Q: The most distinctive feature of this site is an arginine in a loop with an acidic neighbour on each side. It belongs to a polymerase beta nucleotidyltransferase domain-containing protein from Myxococcia, and the binder is an antibody Fv, a heavy and a light variable domain. How do the sequences read?
Target: MDLEPARDRILREVSAVAVIYLFGSAARDDLHASSDVDLAFLADRPLDPVARFALQERIAGDLHRDVDLVDLRTASTVMRVQVIVGGQILFERDPAERALFEASALGAYARLNEARRDILEDVRRSGRVHG
Starting antibody, heavy then light: VH: EVQLQQSGPELVQPGASVKISCKTSGYDFTDKIIHWVKQSHGKSLEWIGGIFPLLGITSYKQSFKDKATLTVDKSSSTAYMELNSLTSEDSAVYYCATSRFDYWGQGTLVTVSA VL: DILLTQSPAILSVSPGERVSFSCRASQSIYNQLHWFQQRINGSPRLLIEYTTRLASGIPSRFSGSGSGTDFTLTINSVESEDIADYYCQQELSTPRTFGSGTKLEIK

Backbone model:
Amino acid sequence: MDLEPARDRILREVSAVAVIYLFGSAARDDLHASSDVDLAFLADRPLDPVARFALQERIAGDLHRDVDLVDLRTASTVMRVQVIVGGQILFERDPAERALFEASALGAYARLNEARRDILEDVRRSGRVHG
Amino acid sequence: EVQLQQSGPELVQPGASVKISCKTSGYDFTDKIIHWVKQSHGKSLEWIGGIFPLLGITSYKQSFKDKATLTVDKSSSTAYMELNSLTSEDSAVYYCATSRFDYWGQGTLVTVSA
Amino acid sequence: DILLTQSPAILSVSPGERVSFSCRASQSIYNQLHWFQQRINGSPRLLIEYTTRLASGIPSRFSGSGSGTDFTLTINSVESEDIADYYCQQELSTPRTFGSGTKLEIK
Repeated sequence: MDLEPARDRILREVSAVAVIYLFGSAARDDLHASSDVDLAFLADRPLDPVARFALQERIAGDLHRDVDLVDLRTASTVMRVQVIVGGQILFERDPAERALFEASALGAYARLNEARRDILEDVRRSGRVHG
Repeated sequence: EVQLQQSGPELVQPGASVKISCKTSGYDFTDKIIHWVKQSHGKSLEWIGGIFPLLGITSYKQSFKDKATLTVDKSSSTAYMELNSLTSEDSAVYYCATSRFDYWGQGTLVTVSA
Repeated sequence: DILLTQSPAILSVSPGERVSFSCRASQSIYNQLHWFQQRINGSPRLLIEYTTRLASGIPSRFSGSGSGTDFTLTINSVESEDIADYYCQQELSTPRTFGSGTKLEIK
């Protein structure tokens, strides 16, 4: 599948794009004719949600497929990691800047998992749910 | 306010090395890439490279890979550029700047005397 | 490397005139172009980021336009403090590259 039209449209319509990823089933080369295309971008500032949805629909028109477009500036820690771990890079403005983003997201994810484990450990040690 | 303060002018002999400092303040030093830019007399600005302070990751223009070395000292919020094997073609003003070139140092004049 | 070509090398205008600076890229850089001002003995100063967005503290007489390969910086009424060299710079990829500059003079 040619993803140049999607990459080009994002670069035309979004200011200050730092990175664009393909993720999900398309990134794993698991495309069937009906598969959705999952795209993510990082820009200096979050894109207005209405503008992001409109852009998503224009890209879907370009590709003749359903598209999910993720704004990494506002995405959850879990979503950022899914994109980073499972994704392919379609565009990067600066490899060092991408490395910063990825390190920060992975660090935040590690801290989230540690907090969850500490909560579960406290429940196990107390022997009671009510604490 | 973000500020970048560079070390003073250098007058050096051909073949020597020089190390230029860029002390930053007004922001978290690890949040921004520090770029270095050369401006020769009568010529345009030329990007040398950049360094990401948190991880020490560097990127260089190919022509500067063997000329310049970028380092940081996180404890003092200072970036450094070392230029080696200086020739008269290295005589220029050198600037440090933040990620989006939105803040610049005052420049450091390096003069390589014949 | 992406080459940025600025023209003309020198612009000479009277105060109050409208002036435009041209920057042409060797390939499409979308909207990834910045403009800088450098007064004599000064450091570069960011004027316009991403083609059209005024940097903080920049007067509204400055504006930017263009896309793809052709970009324009405009001063709609030149003031004496605008005497400087003006550079474009692309942010699409490394190595970052700058135009050769246009010098603004007052006649």

A: That arginine is Arg93 of the target, between Glu92 and Asp94. Nearby lie further acids, Asp8, Asp44 and Glu97, and small or greasy residues such as Ala96, Leu100, Leu11 and Ala16. So a binder meets one strong positive charge, several negative ones and some nonpolar helix surface. Residues are numbered sequentially along each chain, not by an antibody scheme. The structures and the outcomes alike are computed, and no laboratory experiment has checked them.

Q: Take the light chain first. Residue 93 is a serine in the third binding loop, CDR-L3. What does Ser93Tyr do?

A: Predicted binding is reduced, so the starting antibody remains the working design. The contacts do not explain why: neither the start nor this mutant has a modelled placement on the target reliable enough to read. Tyrosine is much bulkier than serine, but blaming its size would be a guess.

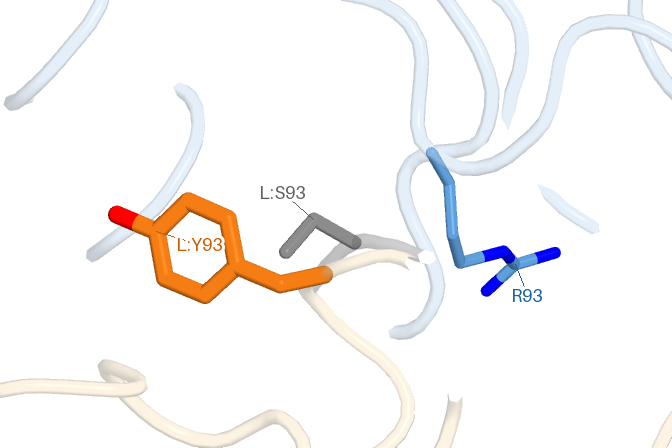
Close-up of light Ser93Tyr near target Arg93, with the old side chain gray, the new one orange and the target's residue blue. Only one of the repeated predictions is pictured each time, with dashes for its possible hydrogen bonds; the text goes by what most predictions agree on, which may be fewer bonds.

Q: In the heavy chain, residue 99 is a serine in CDR-H3. What follows from Ser99Lys?

A: This mutant ranks far higher than the start and becomes the working design. No trustworthy contact can be assigned to the old serine. The new heavy Lys99 forms a salt bridge with target Asp44, although it also sits close to Arg93, which carries the same charge. A likely reason for the gain is that lysine offers a positive charge to an acid, where serine has none to offer.

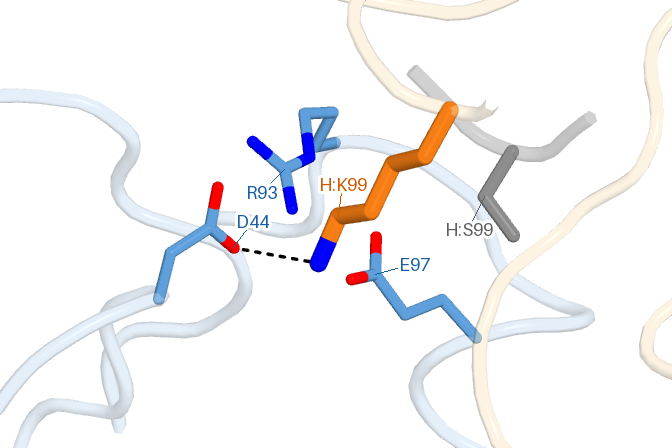
Close-up of heavy Ser99Lys with target residues Asp44, Arg93 and Glu97.

Q: The next residue along that loop is an arginine. How does heavy Arg100Ser fare?

A: Predicted binding is essentially unchanged, and the working design keeps Arg100. Neither side chain holds a steady contact with the target, which probably accounts for the flat result. One thing shifts elsewhere: light Glu91 no longer lies close to target Asp44, a pairing of two negative charges. Losing that awkward neighbour brings no visible benefit.

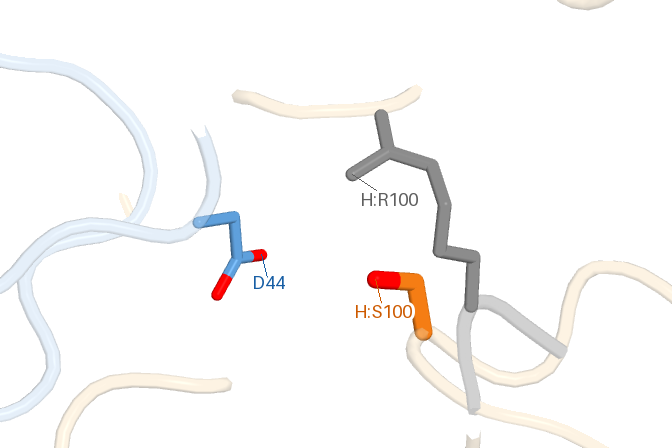
Close-up of heavy Arg100Ser with target residue Asp44.

Q: Back in CDR-L3, light residue 96 is also an arginine. What is predicted for Arg96Tyr?

A: The substitution is predicted to stabilize the complex, and it is carried forward. The old light Arg96 lies close to target Arg93, positive beside positive. The new Tyr96 rests against Arg93 instead, and light Ser93 now does so too. In exchange, light Glu91 gives up a salt bridge with Arg93 along with its uneasy closeness to Asp44. The inference is that an uncharged aromatic ring suits the arginine better than a second positive charge does.

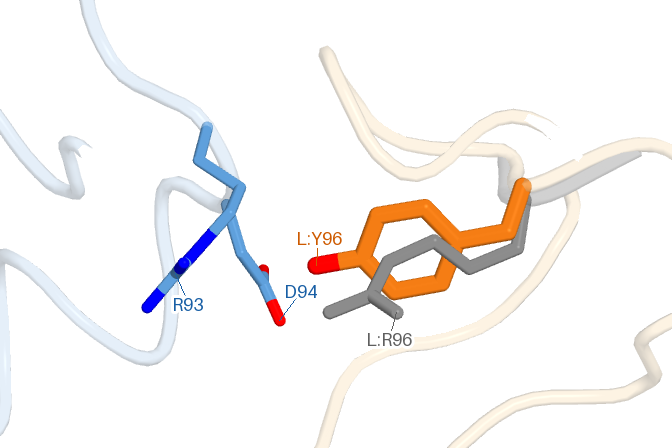
Close-up of light Arg96Tyr with target residues Arg93 and Asp94.

Q: Heavy residue 52 is a phenylalanine in CDR-H2. Does Phe52Tyr change anything?

A: It scores about level with the working design, which keeps Phe52. The phenylalanine lies against target Ala96, Glu97 and Leu100. The tyrosine preserves all of that and adds both a hydrogen bond and close contact with Asp94. The extra bond earns no predicted gain, perhaps because the ring already supplies most of what this position gives.

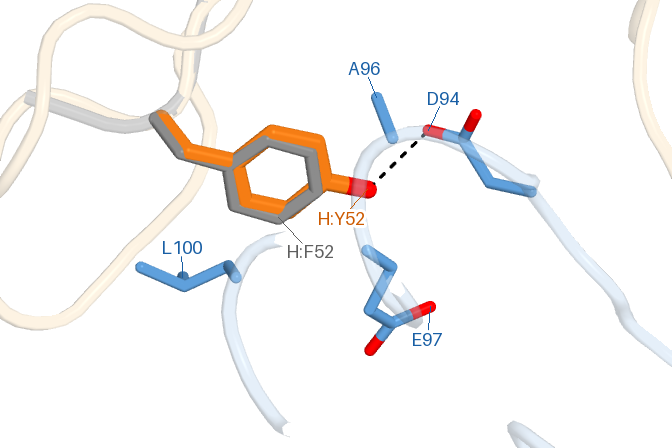
Close-up of heavy Phe52Tyr with target residues Asp94, Ala96, Glu97 and Leu100.

Q: Heavy residue 99 is now a lysine. What if it is exchanged for the other long, positively charged side chain, Lys99Arg?

A: Nothing much moves: the mutant ranks alongside the working design, and Lys99 stays. Both side chains make the salt bridge with target Asp44, and both sit near the like-charged Arg93. It seems that the positive charge matters here more than which residue carries it.

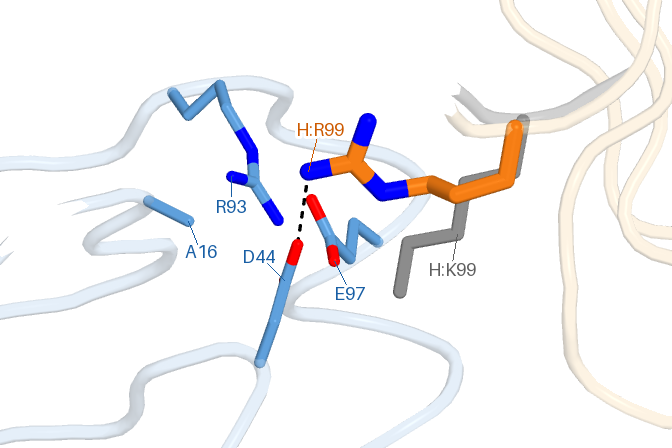
Close-up of heavy Lys99Arg with target residues Ala16, Asp44, Arg93 and Glu97.

Q: Consider a double mutant that takes the charge away from that position and also alters CDR-L2: heavy Lys99Gln with light Tyr50Asn.

A: Predicted binding is again unchanged, and neither substitution is kept. The contacts, however, rearrange. Heavy Gln99 only grazes target Asp44, where Lys99 had a salt bridge. Light Asn50 touches Ser15 lightly, where Tyr50 had lain against Ala16, and light Asn31 loses a hydrogen bond to Ser15. Meanwhile heavy Arg100, idle until now, forms its own salt bridge with Asp44 and settles against Ala16, though close to Arg93. This neighbouring positive charge may make up for the lost lysine, but the pair cannot show what either change does alone.

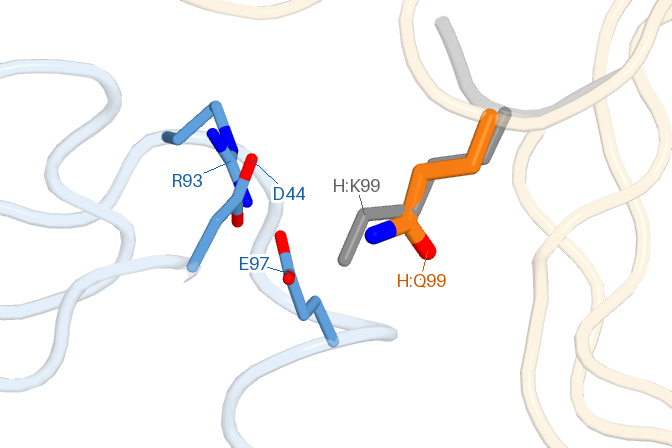
Close-up of heavy Lys99Gln with target residues Asp44, Arg93 and Glu97.

Q: Another pair falls in the light chain: Gln32Lys in CDR-L1 and Glu91Val in CDR-L3. What is the result?

A: The double mutant scores above the working design and replaces it. Light Gln32 makes only loose contact with target Val14, Ser15 and Ala16. Lys32 instead hydrogen-bonds to the backbone of Leu11, Val14 and Ser15 and lies along Leu11 and Ser15. At position 91, glutamate and valine alike do little more than brush Arg93. The contacts therefore point towards Lys32 as the likelier source of the gain, but with both changes made together, the credit cannot be assigned.

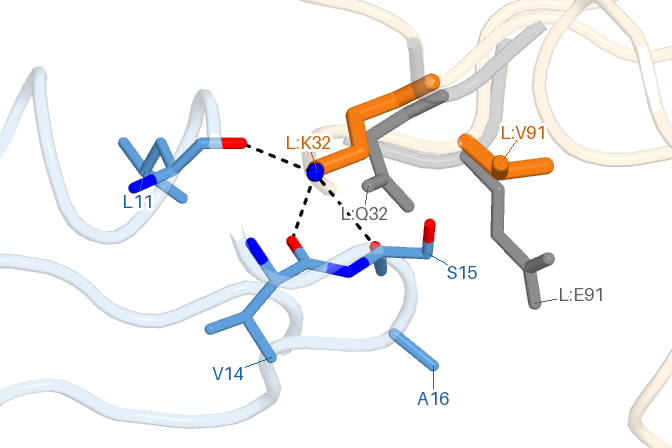
Close-up of light Gln32Lys and Glu91Val with target residues Leu11, Val14, Ser15 and Ala16.

Q: Two light-chain tyrosines change together next: Tyr30Asn in CDR-L1 and Tyr50Phe in CDR-L2. How does that mutant compare?

A: It ranks far lower, and the working design stands. In that design, light Tyr30 hydrogen-bonds to target Asp8 and nestles against Asp8, Leu11 and Arg12, while Tyr50 covers Ser15 and Ala16. With both replaced, the model no longer gives a dependable placement, so no new contacts can be read. Asparagine lacks the aromatic ring that Tyr30 lays on the target, which may be part of the trouble, but the two substitutions are not separated here.

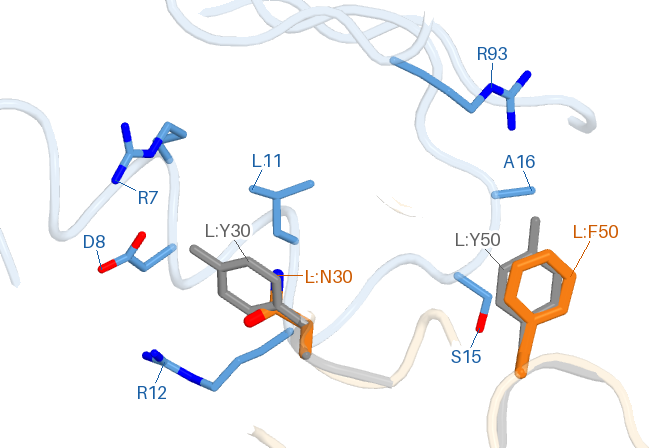
Light Tyr30Asn and Tyr50Phe laid onto the earlier design's modelled placement, with target residues Arg7, Asp8, Leu11, Arg12, Ser15, Ala16 and Arg93.

Q: What of the light-chain pair Arg53Tyr in CDR-L2 and Ser93Gln in CDR-L3?

A: This one comes out even with the working design and is not adopted. Light Arg53 has no steady contact with the target, and Tyr53 gains only a light touch on Ser15. At position 93, serine and glutamine both rest against Arg93. With so little altered at the interface, a flat result is unsurprising, although two small opposing effects could also cancel.

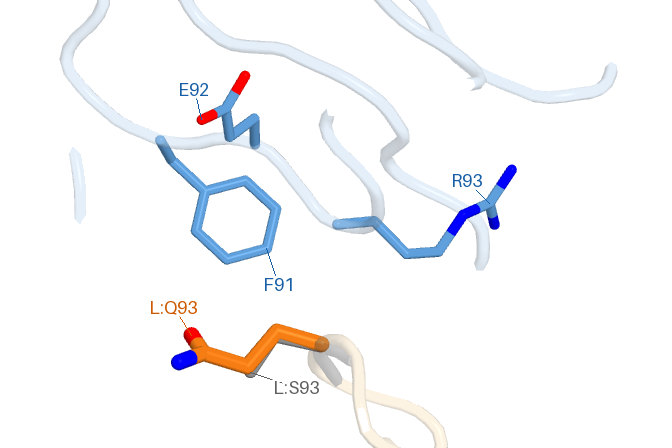
Close-up of light Ser93Gln with target residues Phe91, Glu92 and Arg93.

Q: Light Tyr50 can also be tested alone. What does Tyr50His do?

A: Predicted binding holds steady, and Tyr50 is retained. The tyrosine lies against target Ser15 and Ala16, whereas His50 keeps only Ala16. Nearby, light Asn31 loses its hydrogen bond to Ser15, and Lys32 loses its contact with Leu11. Those losses carry no visible penalty, and the contacts do not say why. Histidine is still an aromatic ring, which may be enough for this spot.

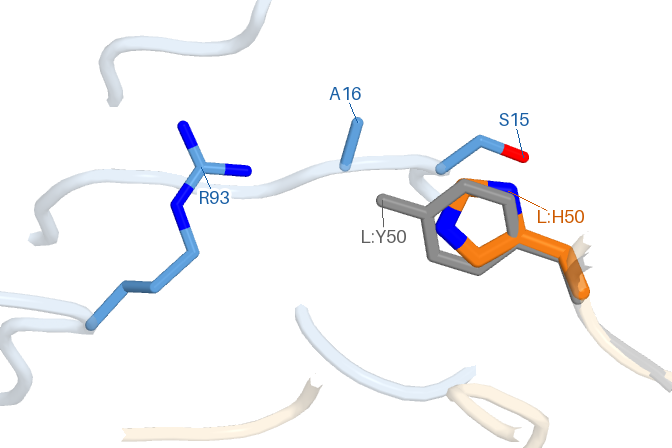
Close-up of light Tyr50His with target residues Ser15, Ala16 and Arg93.

Q: In the heavy chain, CDR-H1 has an isoleucine at position 33. What does trimming it by one carbon, Ile33Val, bring?

A: The mutant ranks level with the working design, which goes forward as it was. Heavy Ile33 only skims target Asp94, and Val33 has no lasting contact at all, while heavy Phe52 now leans on Asp94. A greasy side chain has little to offer an acid, so losing that slight touch plausibly costs nothing.

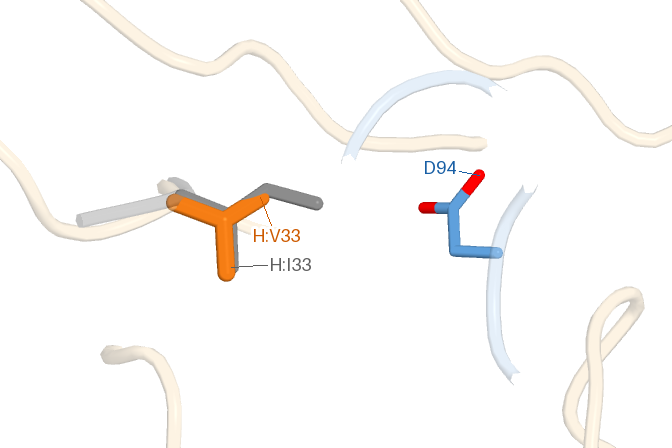
Close-up of heavy Ile33Val with target residue Asp94.

Q: Light residue 32 is now a lysine. What happens if a greasy ring takes its place, Lys32Phe?

A: The substitution is predicted to destabilize the complex, so Lys32 remains. Phenylalanine does find nonpolar company, lying against target Leu11, Ala16 and Val17. It cannot replace the lysine's hydrogen bonds to the backbone of Leu11, Val14 and Ser15, however. Light Asn31 also loses its hydrogen bond to Ser15, and Tyr50 its contact with the same residue. The likely lesson is that this polar stretch of backbone rewards a side chain able to hydrogen-bond more than it rewards added greasy contact.

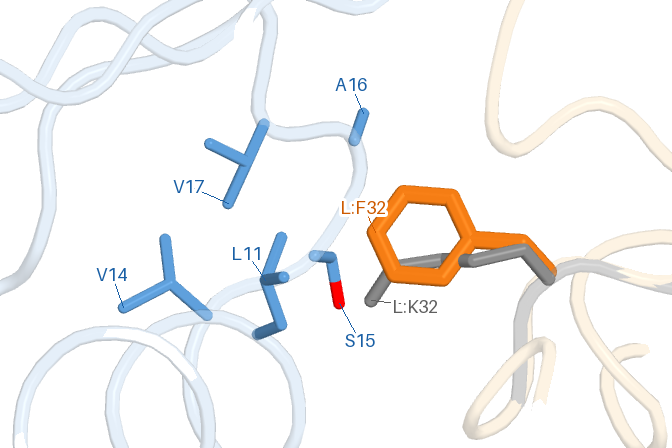
Close-up of light Lys32Phe with target residues Leu11, Val14, Ser15, Ala16 and Val17.

Q: Position 30 of the light chain changes again, this time as Tyr30Asp together with Val91Ala in CDR-L3. Where does that leave predicted binding?

A: Greatly reduced; the mutant falls well below the working design and is dropped. Tyr30's hydrogen bond to target Asp8 and its contacts with Asp8, Leu11 and Arg12 can no longer be relied on, since the model offers no dependable placement for the mutant. Val91 had merely brushed Arg93. Aspartate removes the ring and puts a negative charge where Asp8 is already negative, which is a plausible cause. Still, Val91Ala is changed at the same time, so the blame is not proven.

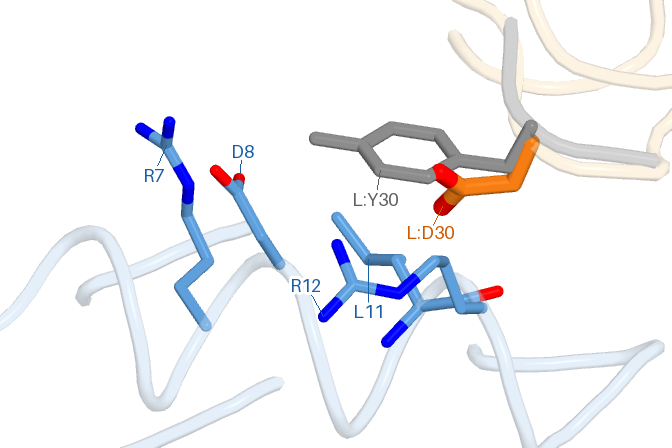
Light Tyr30Asp laid onto the earlier design's modelled placement, with target residues Arg7, Asp8, Leu11 and Arg12.

Q: Heavy Ile57 is in CDR-H2. Does it matter if the branch point moves, as in Ile57Leu?

A: Not noticeably: predicted binding is unchanged, and the isoleucine stays. Ile57 sits against target Ala96 and Leu100. Leu57 keeps Leu100 but trades Ala96 for Ala99, and heavy Phe52 gains contact with Asp94. The two side chains are similar in size and equally greasy, so either seems to suit this nonpolar helix surface.

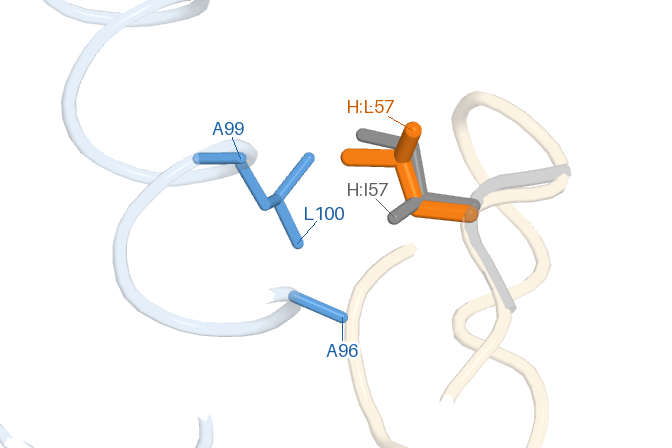
Close-up of heavy Ile57Leu with target residues Ala96, Ala99 and Leu100.

Q: Heavy position 52 has so far been seen as phenylalanine and tyrosine. What about the largest aromatic, Phe52Trp?

A: It neither gains nor loses appreciably, and Phe52 is kept. Both rings lie against the same three target residues, Ala96, Glu97 and Leu100. The larger ring reaches no additional partner, which fits the level result.

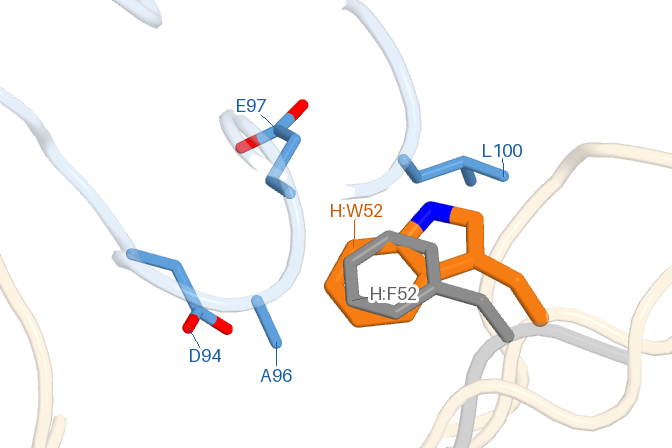
Close-up of heavy Phe52Trp with target residues Asp94, Ala96, Glu97 and Leu100.

Q: And light residue 53 in CDR-L2, changed by itself as Arg53Phe?

A: The mutant scores the same as the working design, to within a negligible difference, and is not carried forward. Arg53 makes no steady contact, and Phe53 adds only a faint one with target Ser15. This position appears to lie at the margin of the interface, where a new side chain has little to work with.

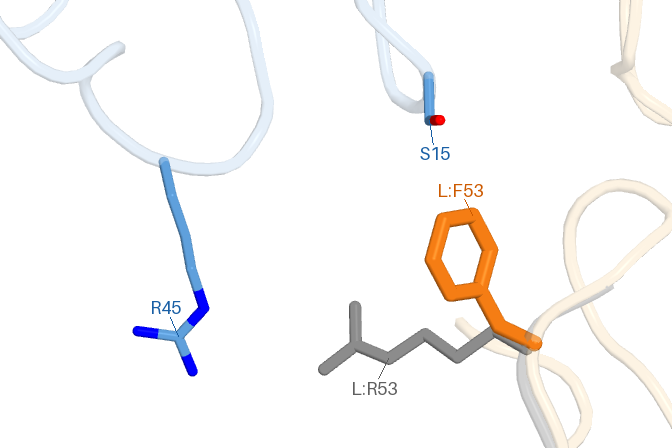
Close-up of light Arg53Phe with target residues Ser15 and Arg45.

Q: Which design stands as the overall best, and what does this target want from a binder?

A: The best is the mutant that brought in light Gln32Lys and Glu91Val, on top of heavy Ser99Lys and light Arg96Tyr. It is predicted to bind far better than the starting antibody, through an interface modelled with confidence.
Final antibody, heavy then light: VH: EVQLQQSGPELVQPGASVKISCKTSGYDFTDKIIHWVKQSHGKSLEWIGGIFPLLGITSYKQSFKDKATLTVDKSSSTAYMELNSLTSEDSAVYYCATKRFDYWGQGTLVTVSA VL: DILLTQSPAILSVSPGERVSFSCRASQSIYNKLHWFQQRINGSPRLLIEYTTRLASGIPSRFSGSGSGTDFTLTINSVESEDIADYYCQQVLSTPYTFGSGTKLEIK

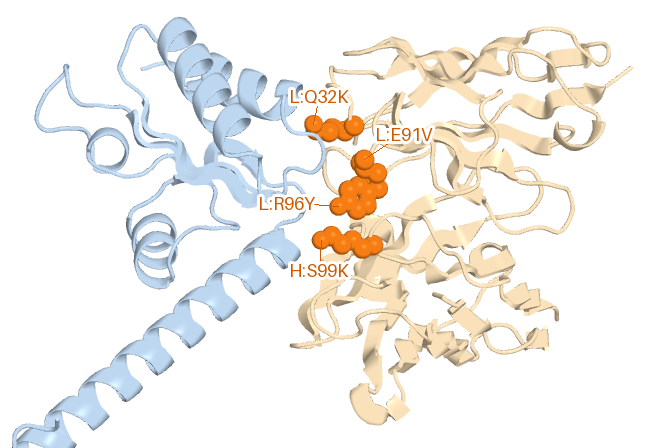
The whole final complex, target pale blue and binder pale orange, with the side chains that differ from the start shown as orange spheres.

Q: Position by position, what do the predictions favor?

A: They favor a positive charge at heavy 99. Lysine and arginine do equally well facing Asp44, and in the final model Lys99 also reaches Glu97. Glutamine is tolerated in one double mutant, but there heavy Arg100 takes over the salt bridge.

Around target Arg93, they favor an uncharged aromatic at light 96 over another arginine. Light Thr94 also hydrogen-bonds to the Arg93 backbone, though no substitution tests it. At light 93, serine serves well and glutamine looks tolerable. Tyrosine there does worse, but only in the starting antibody, where the interface cannot be read.

Along Leu11, Val14 and Ser15, a lysine at light 32 is favored over phenylalanine. Its edge over glutamine is likely but unproven, because Glu91Val came with it. Light Tyr30, beside Asp8, Leu11 and Arg12, is best left alone: both mutants that lose it fall far, though each carries a second change.

The helix surface at Ala96 and Leu100 wants greasy contact from CDR-H2. Any of the three large aromatics serves at heavy 52, and isoleucine or leucine at heavy 57. Heavy 33 and light 53 look permissive, and light 50 accepts histidine, so changes there promise little.

What to avoid, then, is a positive charge at light 96 facing Arg93, a purely greasy side chain at light 32, and the loss of the tyrosine at light 30.